Interviewer: The target is a plasmid stabilization protein, and the starting design is a 77-residue minibinder.

Target sequence: MGKIRWTEKASNNLQAIHAYIAKDSKTYATRFIKSLIKATTKLEMMPRCGRIVPELESYKFREVIYQNYRIVYRIIEDTEDIEILAVVHGAREIKTAFRQEWEL

Starting design: NREKRIRNKAEFLVFLLLDPGGDNSEAAIQAIIKFMNREVKKEAIKVLKEKYKKAKGDDKKLITAIIEAIKLALRNQ

Modelled complex:
Amino acid sequence: MGKIRWTEKASNNLQAIHAYIAKDSKTYATRFIKSLIKATTKLEMMPRCGRIVPELESYKFREVIYQNYRIVYRIIEDTEDIEILAVVHGAREIKTAFRQEWEL
Amino acid sequence: NREKRIRNKAEFLVFLLLDPGGDNSEAAIQAIIKFMNREVKKEAIKVLKEKYKKAKGDDKKLITAIIEAIKLALRNQ
């Protein structure tokens, strides 16, 4: 059973999302981010439950969805660890975020 | 600078952990702790100790439990 790791990029995505939502409600923003993080914990038990990301040209990238946010991750084949690579909104953002990294 | 970025992340994540009236279950706490790398975990403990000094009652118990959970996670890295 692998461990979940969050990349610096994914961490920065969450802080930006929190700041964006917090303009309307800091309490809701906090609850939203905590629920999003919690939604990834199932990946330890079910690493392949996320679908292959259709916009990327690699079967290495998977995603789970939380309220229109796409949580993009990969499975590290040596350890079965889960690496959360980005949290993005919409298809255009995913291609931009991974243009140079789809061969990981 | 790098030290400031680590501190800002630690403060953000501690803020999420100390959500009064929110989900403070073991699973929720562990999910956020897994978010932290080693340097952020060490800084988060410093931030939590600072907040402990100003906390009262049940908040002190929560802060203590979180510090111990982070320390355990550091031993397993």

How does the binder sit?

Designer: The structures and binding outcomes here are all model predictions, and experiments might show something different. The binder uses its first two helices and the loop between them to cover a mostly helical face of the target. On helix 1, F12 lies against target Q15 and H18, F15 meets target T30, and L16 nestles among target T30, I33 and K34. In the loop, D19 and D23 form salt bridges with target K34 and K38, respectively.

On helix 2, I32 leans on target K34, while F35 covers target W6, S11, L14 and I37. The binder has a K34 of its own, which pairs with target E44. This design is the current lead, the one a mutant has to beat.

Interviewer: What happens with N24W, in the binder's loop?

Designer: Predicted binding is weaker. N24 only grazes target K34, and with tryptophan there the binder cannot be placed reliably. So slight a contact doesn't explain the loss, though a bulky ring may disturb a loop that accommodates a small polar residue. The lead keeps N24.

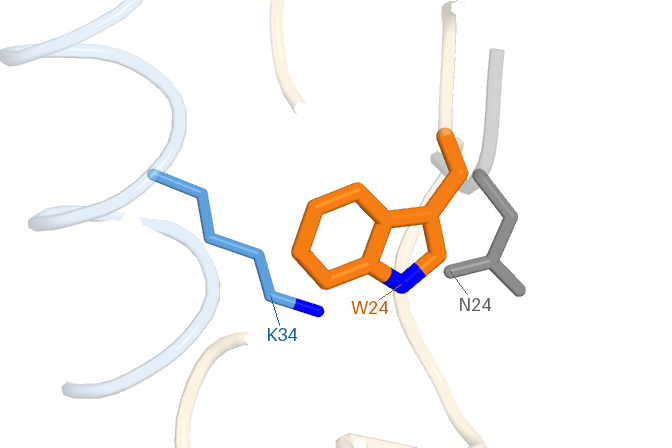
Binder mutation N24W beside target K34, with the old side chain in gray, the new one in orange and the target residue in blue. Throughout, dashed lines are the polar contacts of just the one model drawn; the text goes by what most predictions agree on, which may be fewer bonds.

Interviewer: And F35D, on helix 2?

Designer: Predicted affinity decreases. F35 covers the largely hydrophobic patch of target W6, S11, L14 and I37, whereas the mutant has no dependable bound arrangement. Aspartate would have to shed water there with no positive partner to compensate, which probably accounts for the loss. It is not kept.

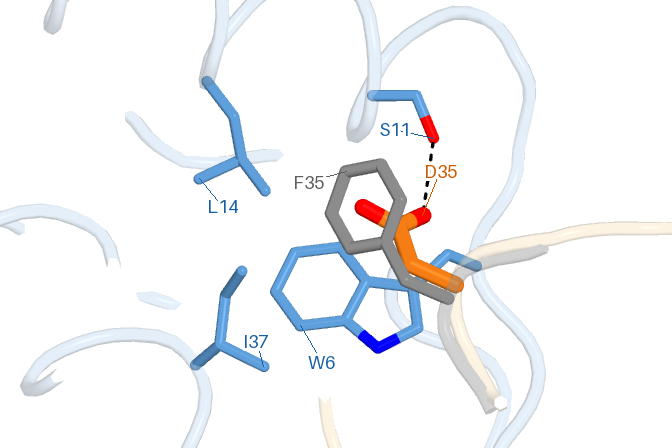
F35D on the binder, with target W6, S11, L14 and I37.

Interviewer: How does L16Q, on helix 1, fare?

Designer: It brings a large predicted loss. L16 rests against target T30, I33 and K34, and also has a backbone hydrogen bond with that lysine. The mutant's position is uncertain, so I can't describe its contacts. Glutamine is similar in size, but its polar amide is likely a poor match for isoleucine and the hydrocarbon stem of lysine. Leucine stays.

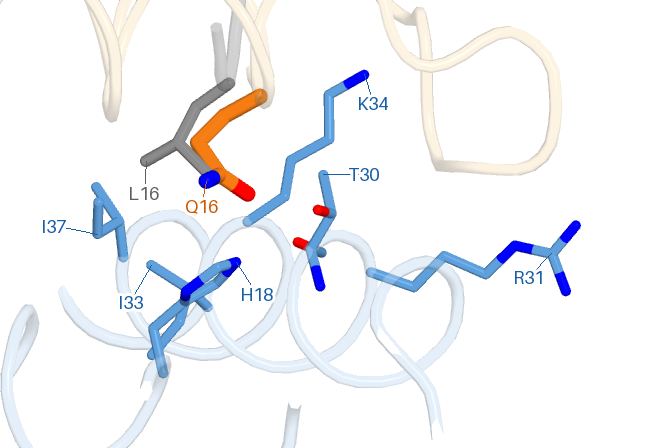
L16Q among target H18, T30, R31, I33, K34 and I37.

Interviewer: What about F12K, a turn earlier on that helix?

Designer: Computed binding goes down sharply, so the lead is unchanged. The F12 ring offers a broad nonpolar surface to target Q15 and H18. With lysine, no trustworthy complex emerges, perhaps because a flexible, charged chain cannot supply that surface.

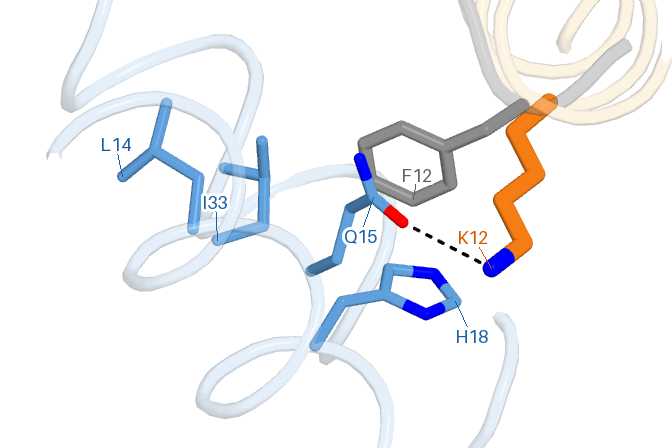
F12K with target L14, Q15, H18 and I33.

Interviewer: What does P20I do in the loop?

Designer: That mutant is far inferior by the score and is dropped. P20 has no consistent contact with the target, and the isoleucine version has no well-defined placement, so contacts offer no explanation. Proline restricts the backbone, and it may hold the loop in a shape that presents binder D19 and D23 to the target's lysines.

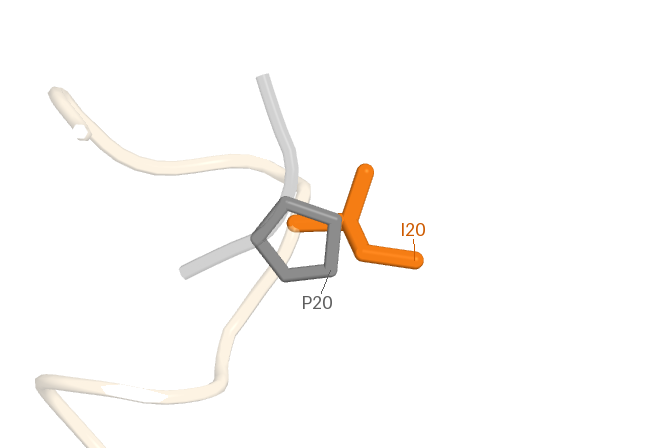
P20I in the binder, with no target residue near enough to be drawn.

Interviewer: Suppose the binder takes L16M and K34R together?

Designer: Predicted affinity decreases, and neither is kept. In the lead, L16 sits against target T30, I33 and K34, and binder K34 makes a salt bridge with target E44. The mutant's contacts are unresolved. Methionine is still hydrophobic and arginine still positive, so shape may matter, but I can't assign the loss to either mutation.

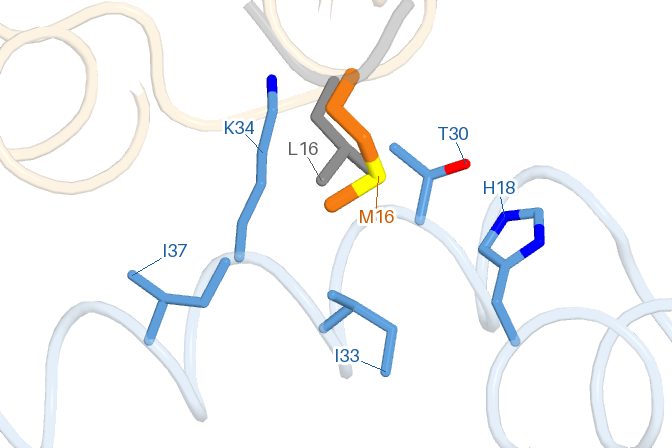
L16M, one of the paired mutations, with target H18, T30, I33, K34 and I37.

Interviewer: What comes of I32W, on helix 2?

Designer: Predicted binding is much weaker. I32 lies along target K34, and with tryptophan the model finds no convincing fit. Binder L16, D19 and D23 also gather around that lysine, so there may be too little room for a double ring. I32 remains.

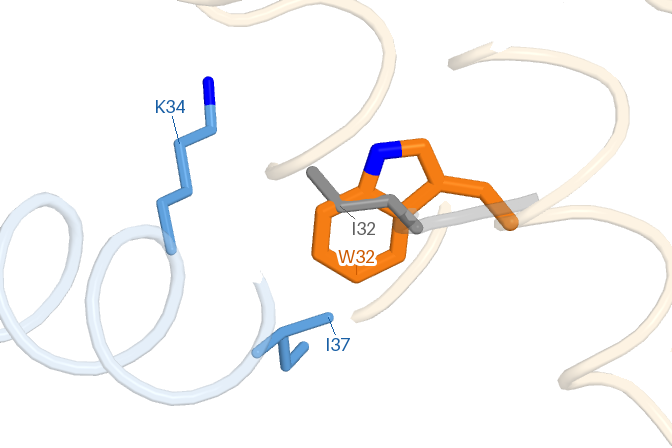
I32W next to target K34 and I37.

Interviewer: Back on helix 1, how about L16F?

Designer: Computed binding falls steeply, and the mutant is set aside. Leucine's seat on target T30, I33 and K34 gives way to an uncertain complex. Phenylalanine is hydrophobic too, which suggests that the site also cares about size and shape, and a rigid ring may not fit.

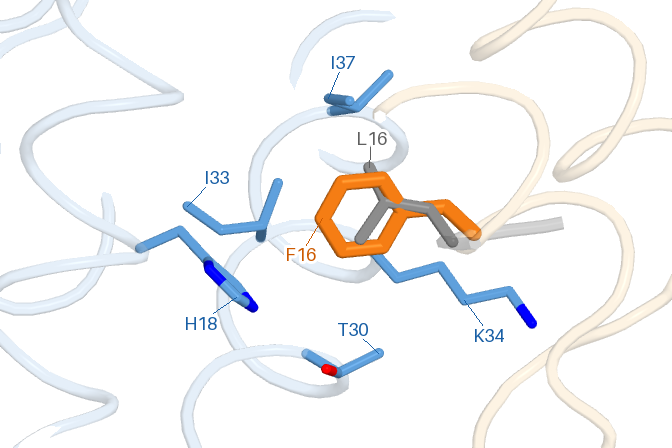
L16F surrounded by target H18, T30, I33, K34 and I37.

Interviewer: And L16R?

Designer: It gives a large predicted loss, with no reliable geometry. Arginine would bring a positive charge into leucine's nonpolar contacts, right beside target K34. With polar, aromatic and charged replacements all losing, as does the pair containing methionine, I infer that this position favors a compact, branched hydrophobe. The starting design is still the current lead.

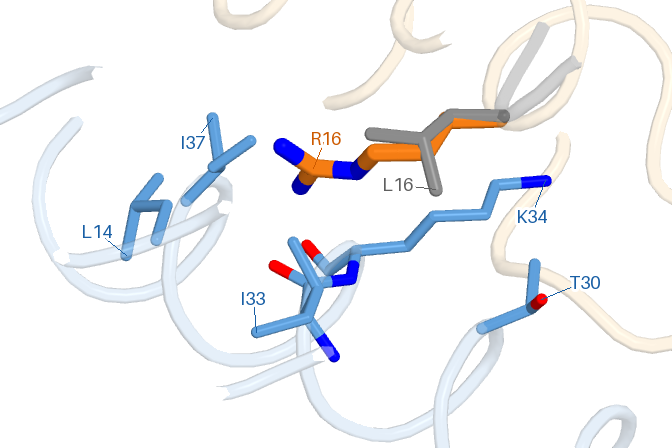
L16R laid onto the earlier design's pose, with target L14, T30, I33, K34 and I37.

Interviewer: What if D23K, in the loop, is combined with F35D?

Designer: Predicted affinity decreases greatly, and both are discarded. D23 has a salt bridge with target K38 and a backbone hydrogen bond with target K34, while F35 covers the patch around target W6. The mutant's placement is unclear. A lysine at 23 may repel those target lysines, adding to the cost already seen for F35D alone.

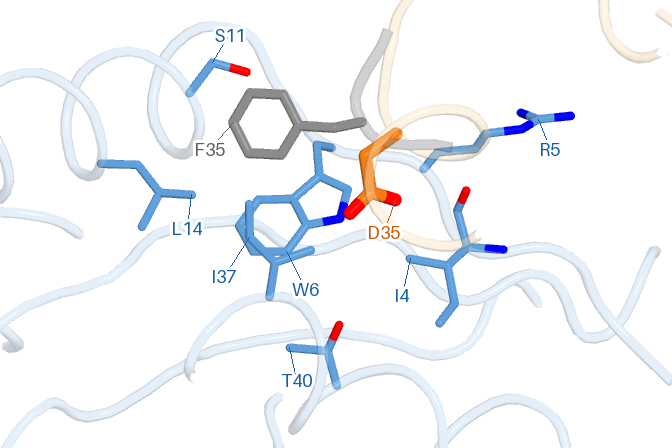
F35D from the double mutant, laid onto the earlier design's pose, with target I4, R5, W6, S11, L14, I37 and T40.

Interviewer: What happens with A28M, on helix 2?

Designer: Predicted binding is much stronger. A28 makes no lasting contact, whereas methionine reaches target K34. Elsewhere, binder F15 picks up a contact with target K26. A long, flexible, nonpolar side chain can lie along a lysine's stem and leave its charged tip free, so M28 probably fills space that alanine leaves empty. This mutant becomes the current lead.

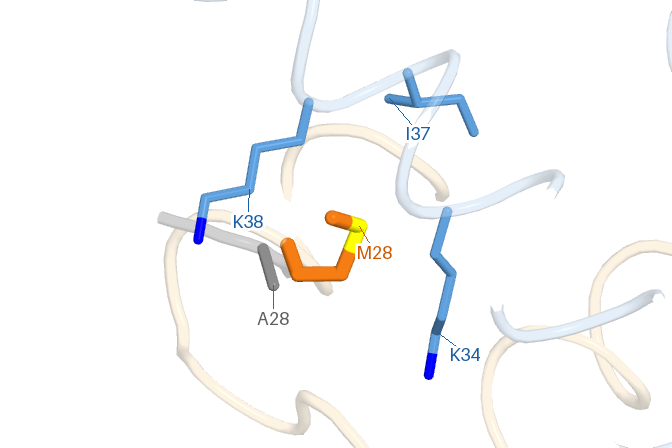
A28M with target K34, I37 and K38.

Interviewer: How does F15L, on helix 1, compare with that?

Designer: Computed binding goes up, and F15L joins A28M in the lead. F15 rests on target H18 and K26, while leucine only brushes target H18 and T30. Less contact doesn't explain a gain, though the smaller side chain may let its neighbors settle more comfortably.

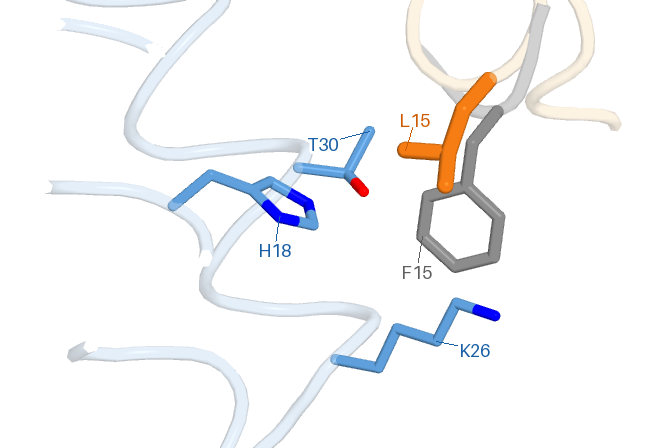
F15L with target H18, K26 and T30.

Interviewer: And K34Q together with F35V, on the binder's helix 2?

Designer: Predicted affinity increases, so both are carried forward. Glutamine replaces the salt bridge to target E44 with a hydrogen bond and also meets target I4. Valine keeps phenylalanine's partners, target W6, S11, L14 and I37, suggesting that this patch needs a nonpolar side chain but not necessarily a ring.

Elsewhere, binder K9 trades its salt bridge with target E8 for hydrogen bonds to target S11 and N12, and binder M28 loses touch with target K38. Neither mutation can take the credit alone.

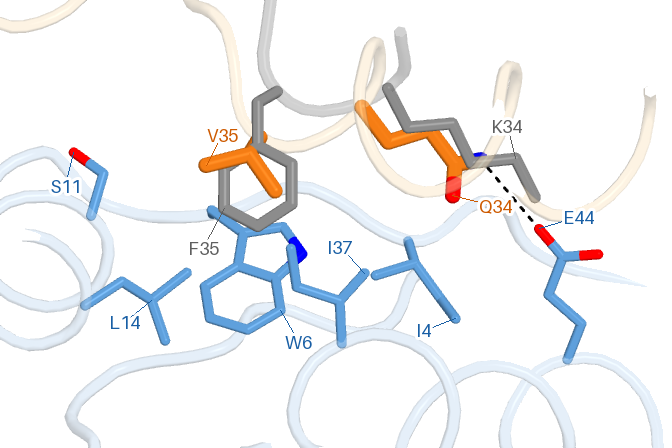
F35V and K34Q with target I4, W6, S11, L14, I37 and E44.

Interviewer: What does D23N do in the loop?

Designer: Predicted binding is about the same, and D23 stays. In this lead, aspartate has a backbone hydrogen bond with target K34, whereas asparagine has no persistent contact. Binder L16 also loses its bond to that lysine, and binder D19 its salt bridge with target R31. New contacts may compensate, as binder N24 hydrogen-bonds to target K34 and binder F12 reaches target I33.

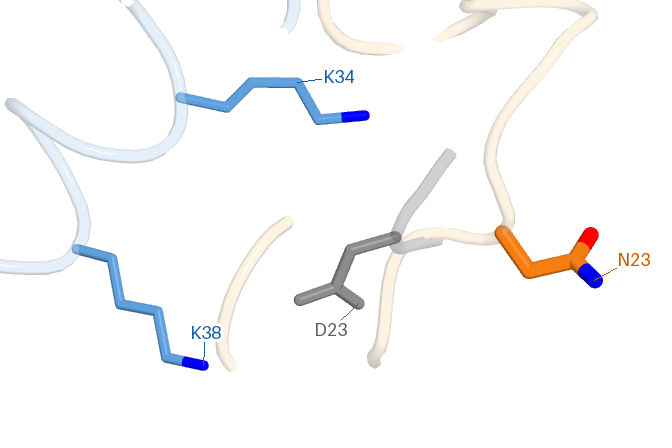
D23N near target K34 and K38.

Interviewer: What about N8D, on helix 1?

Designer: It is roughly level by the score and isn't adopted. Both side chains merely skim target Q15, so the added charge probably has little to interact with. Binder Q34 loses its contact with target I4 at no evident cost.

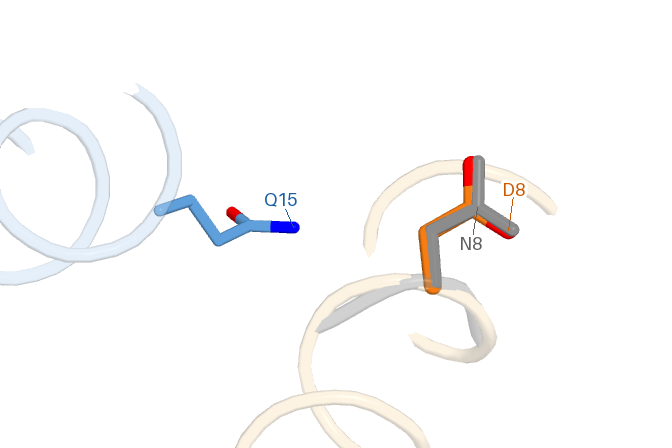
N8D beside target Q15.

Interviewer: How does D19Y fare in the loop?

Designer: Computed binding hardly moves, so the lead keeps D19. Aspartate forms salt bridges with target R31 and K34. Tyrosine instead lies across target T27, T30 and R31, with a backbone hydrogen bond to target K34. Binder P20 loses its bond to target R31, but binder D23 pairs with target K38 and binder N24 bonds to target K34. These exchanges seem to balance.

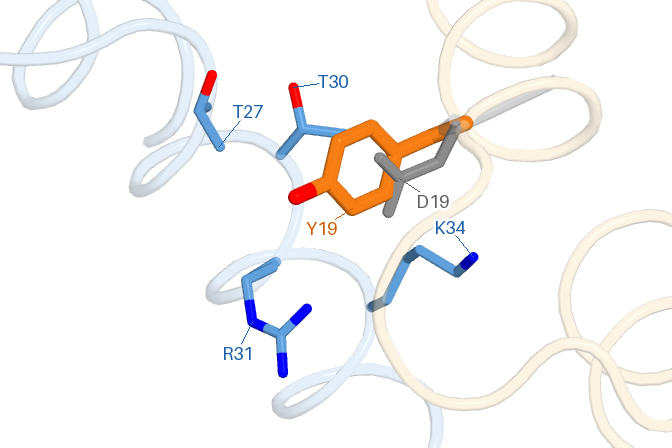
D19Y with target T27, T30, R31 and K34.

Interviewer: And F12L, on helix 1?

Designer: Predicted affinity is essentially unchanged, and F12 is retained. Phenylalanine touches target L14, Q15 and H18, and leucine keeps the latter two. Set beside F12K in the starting design, this suggests that nonpolar character matters more here than aromaticity.

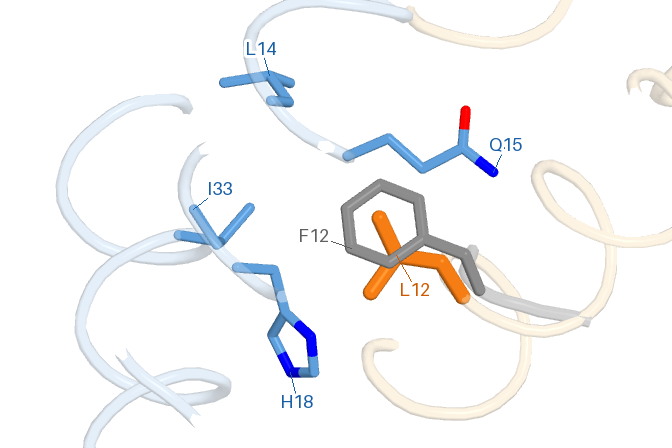
F12L with target L14, Q15, H18 and I33.

Interviewer: What comes of pairing N8S with K9L on that helix?

Designer: There is no clear predicted gain or loss, and neither is kept. Serine hydrogen-bonds to target Q15, which asparagine scarcely reaches. Leucine stays against target S11 but gives up lysine's hydrogen bonds to target S11 and N12 and its contact with Q15. Binder R2 gains a salt bridge with target E8, and binder V35 a backbone hydrogen bond with target S11. One polar network apparently substitutes for another.

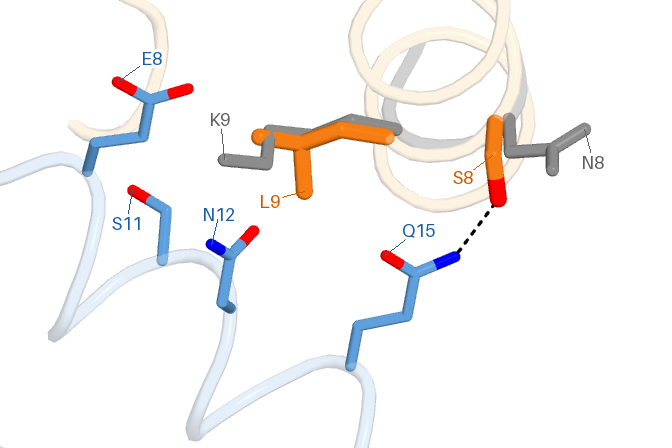
N8S and K9L with target E8, S11, N12 and Q15.

Interviewer: Which design comes out best overall?

Designer: The one carrying F15L, A28M, K34Q and F35V. Its predicted binding is much stronger than the starting design's, and its interface is modelled with confidence.

Final design: NREKRIRNKAEFLVLLLLDPGGDNSEAMIQAIIQVMNREVKKEAIKVLKEKYKKAKGDDKKLITAIIEAIKLALRNQ

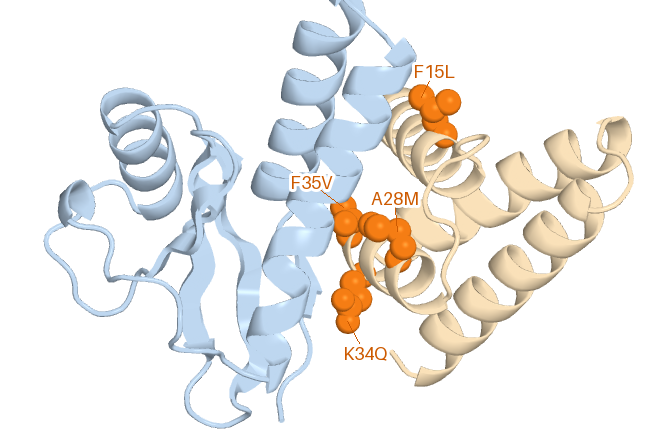
The whole final complex, with the target pale blue, the binder pale orange and the side chains that differ from the start as orange spheres.

Interviewer: So what does this target want from a binder?

Designer: The predictions favor well-fitted nonpolar side chains around target K34 and its neighbors I33 and I37: leucine at binder position 16, methionine at 28 and isoleucine at 32. They also favor phenylalanine or leucine at 12, against target Q15 and H18, and leucine over phenylalanine at 15. The patch around target W6 suits a hydrophobe at 35, with valine doing best alongside a glutamine at 34 that bonds to target E44.

The polar contacts at binder positions 8, 9, 19 and 23 look more exchangeable. The predictions argue against charge at 12, 16 or 35, a polar amide at 16, bulky rings at 16, 24 or 32, and trading the loop's P20 for isoleucine.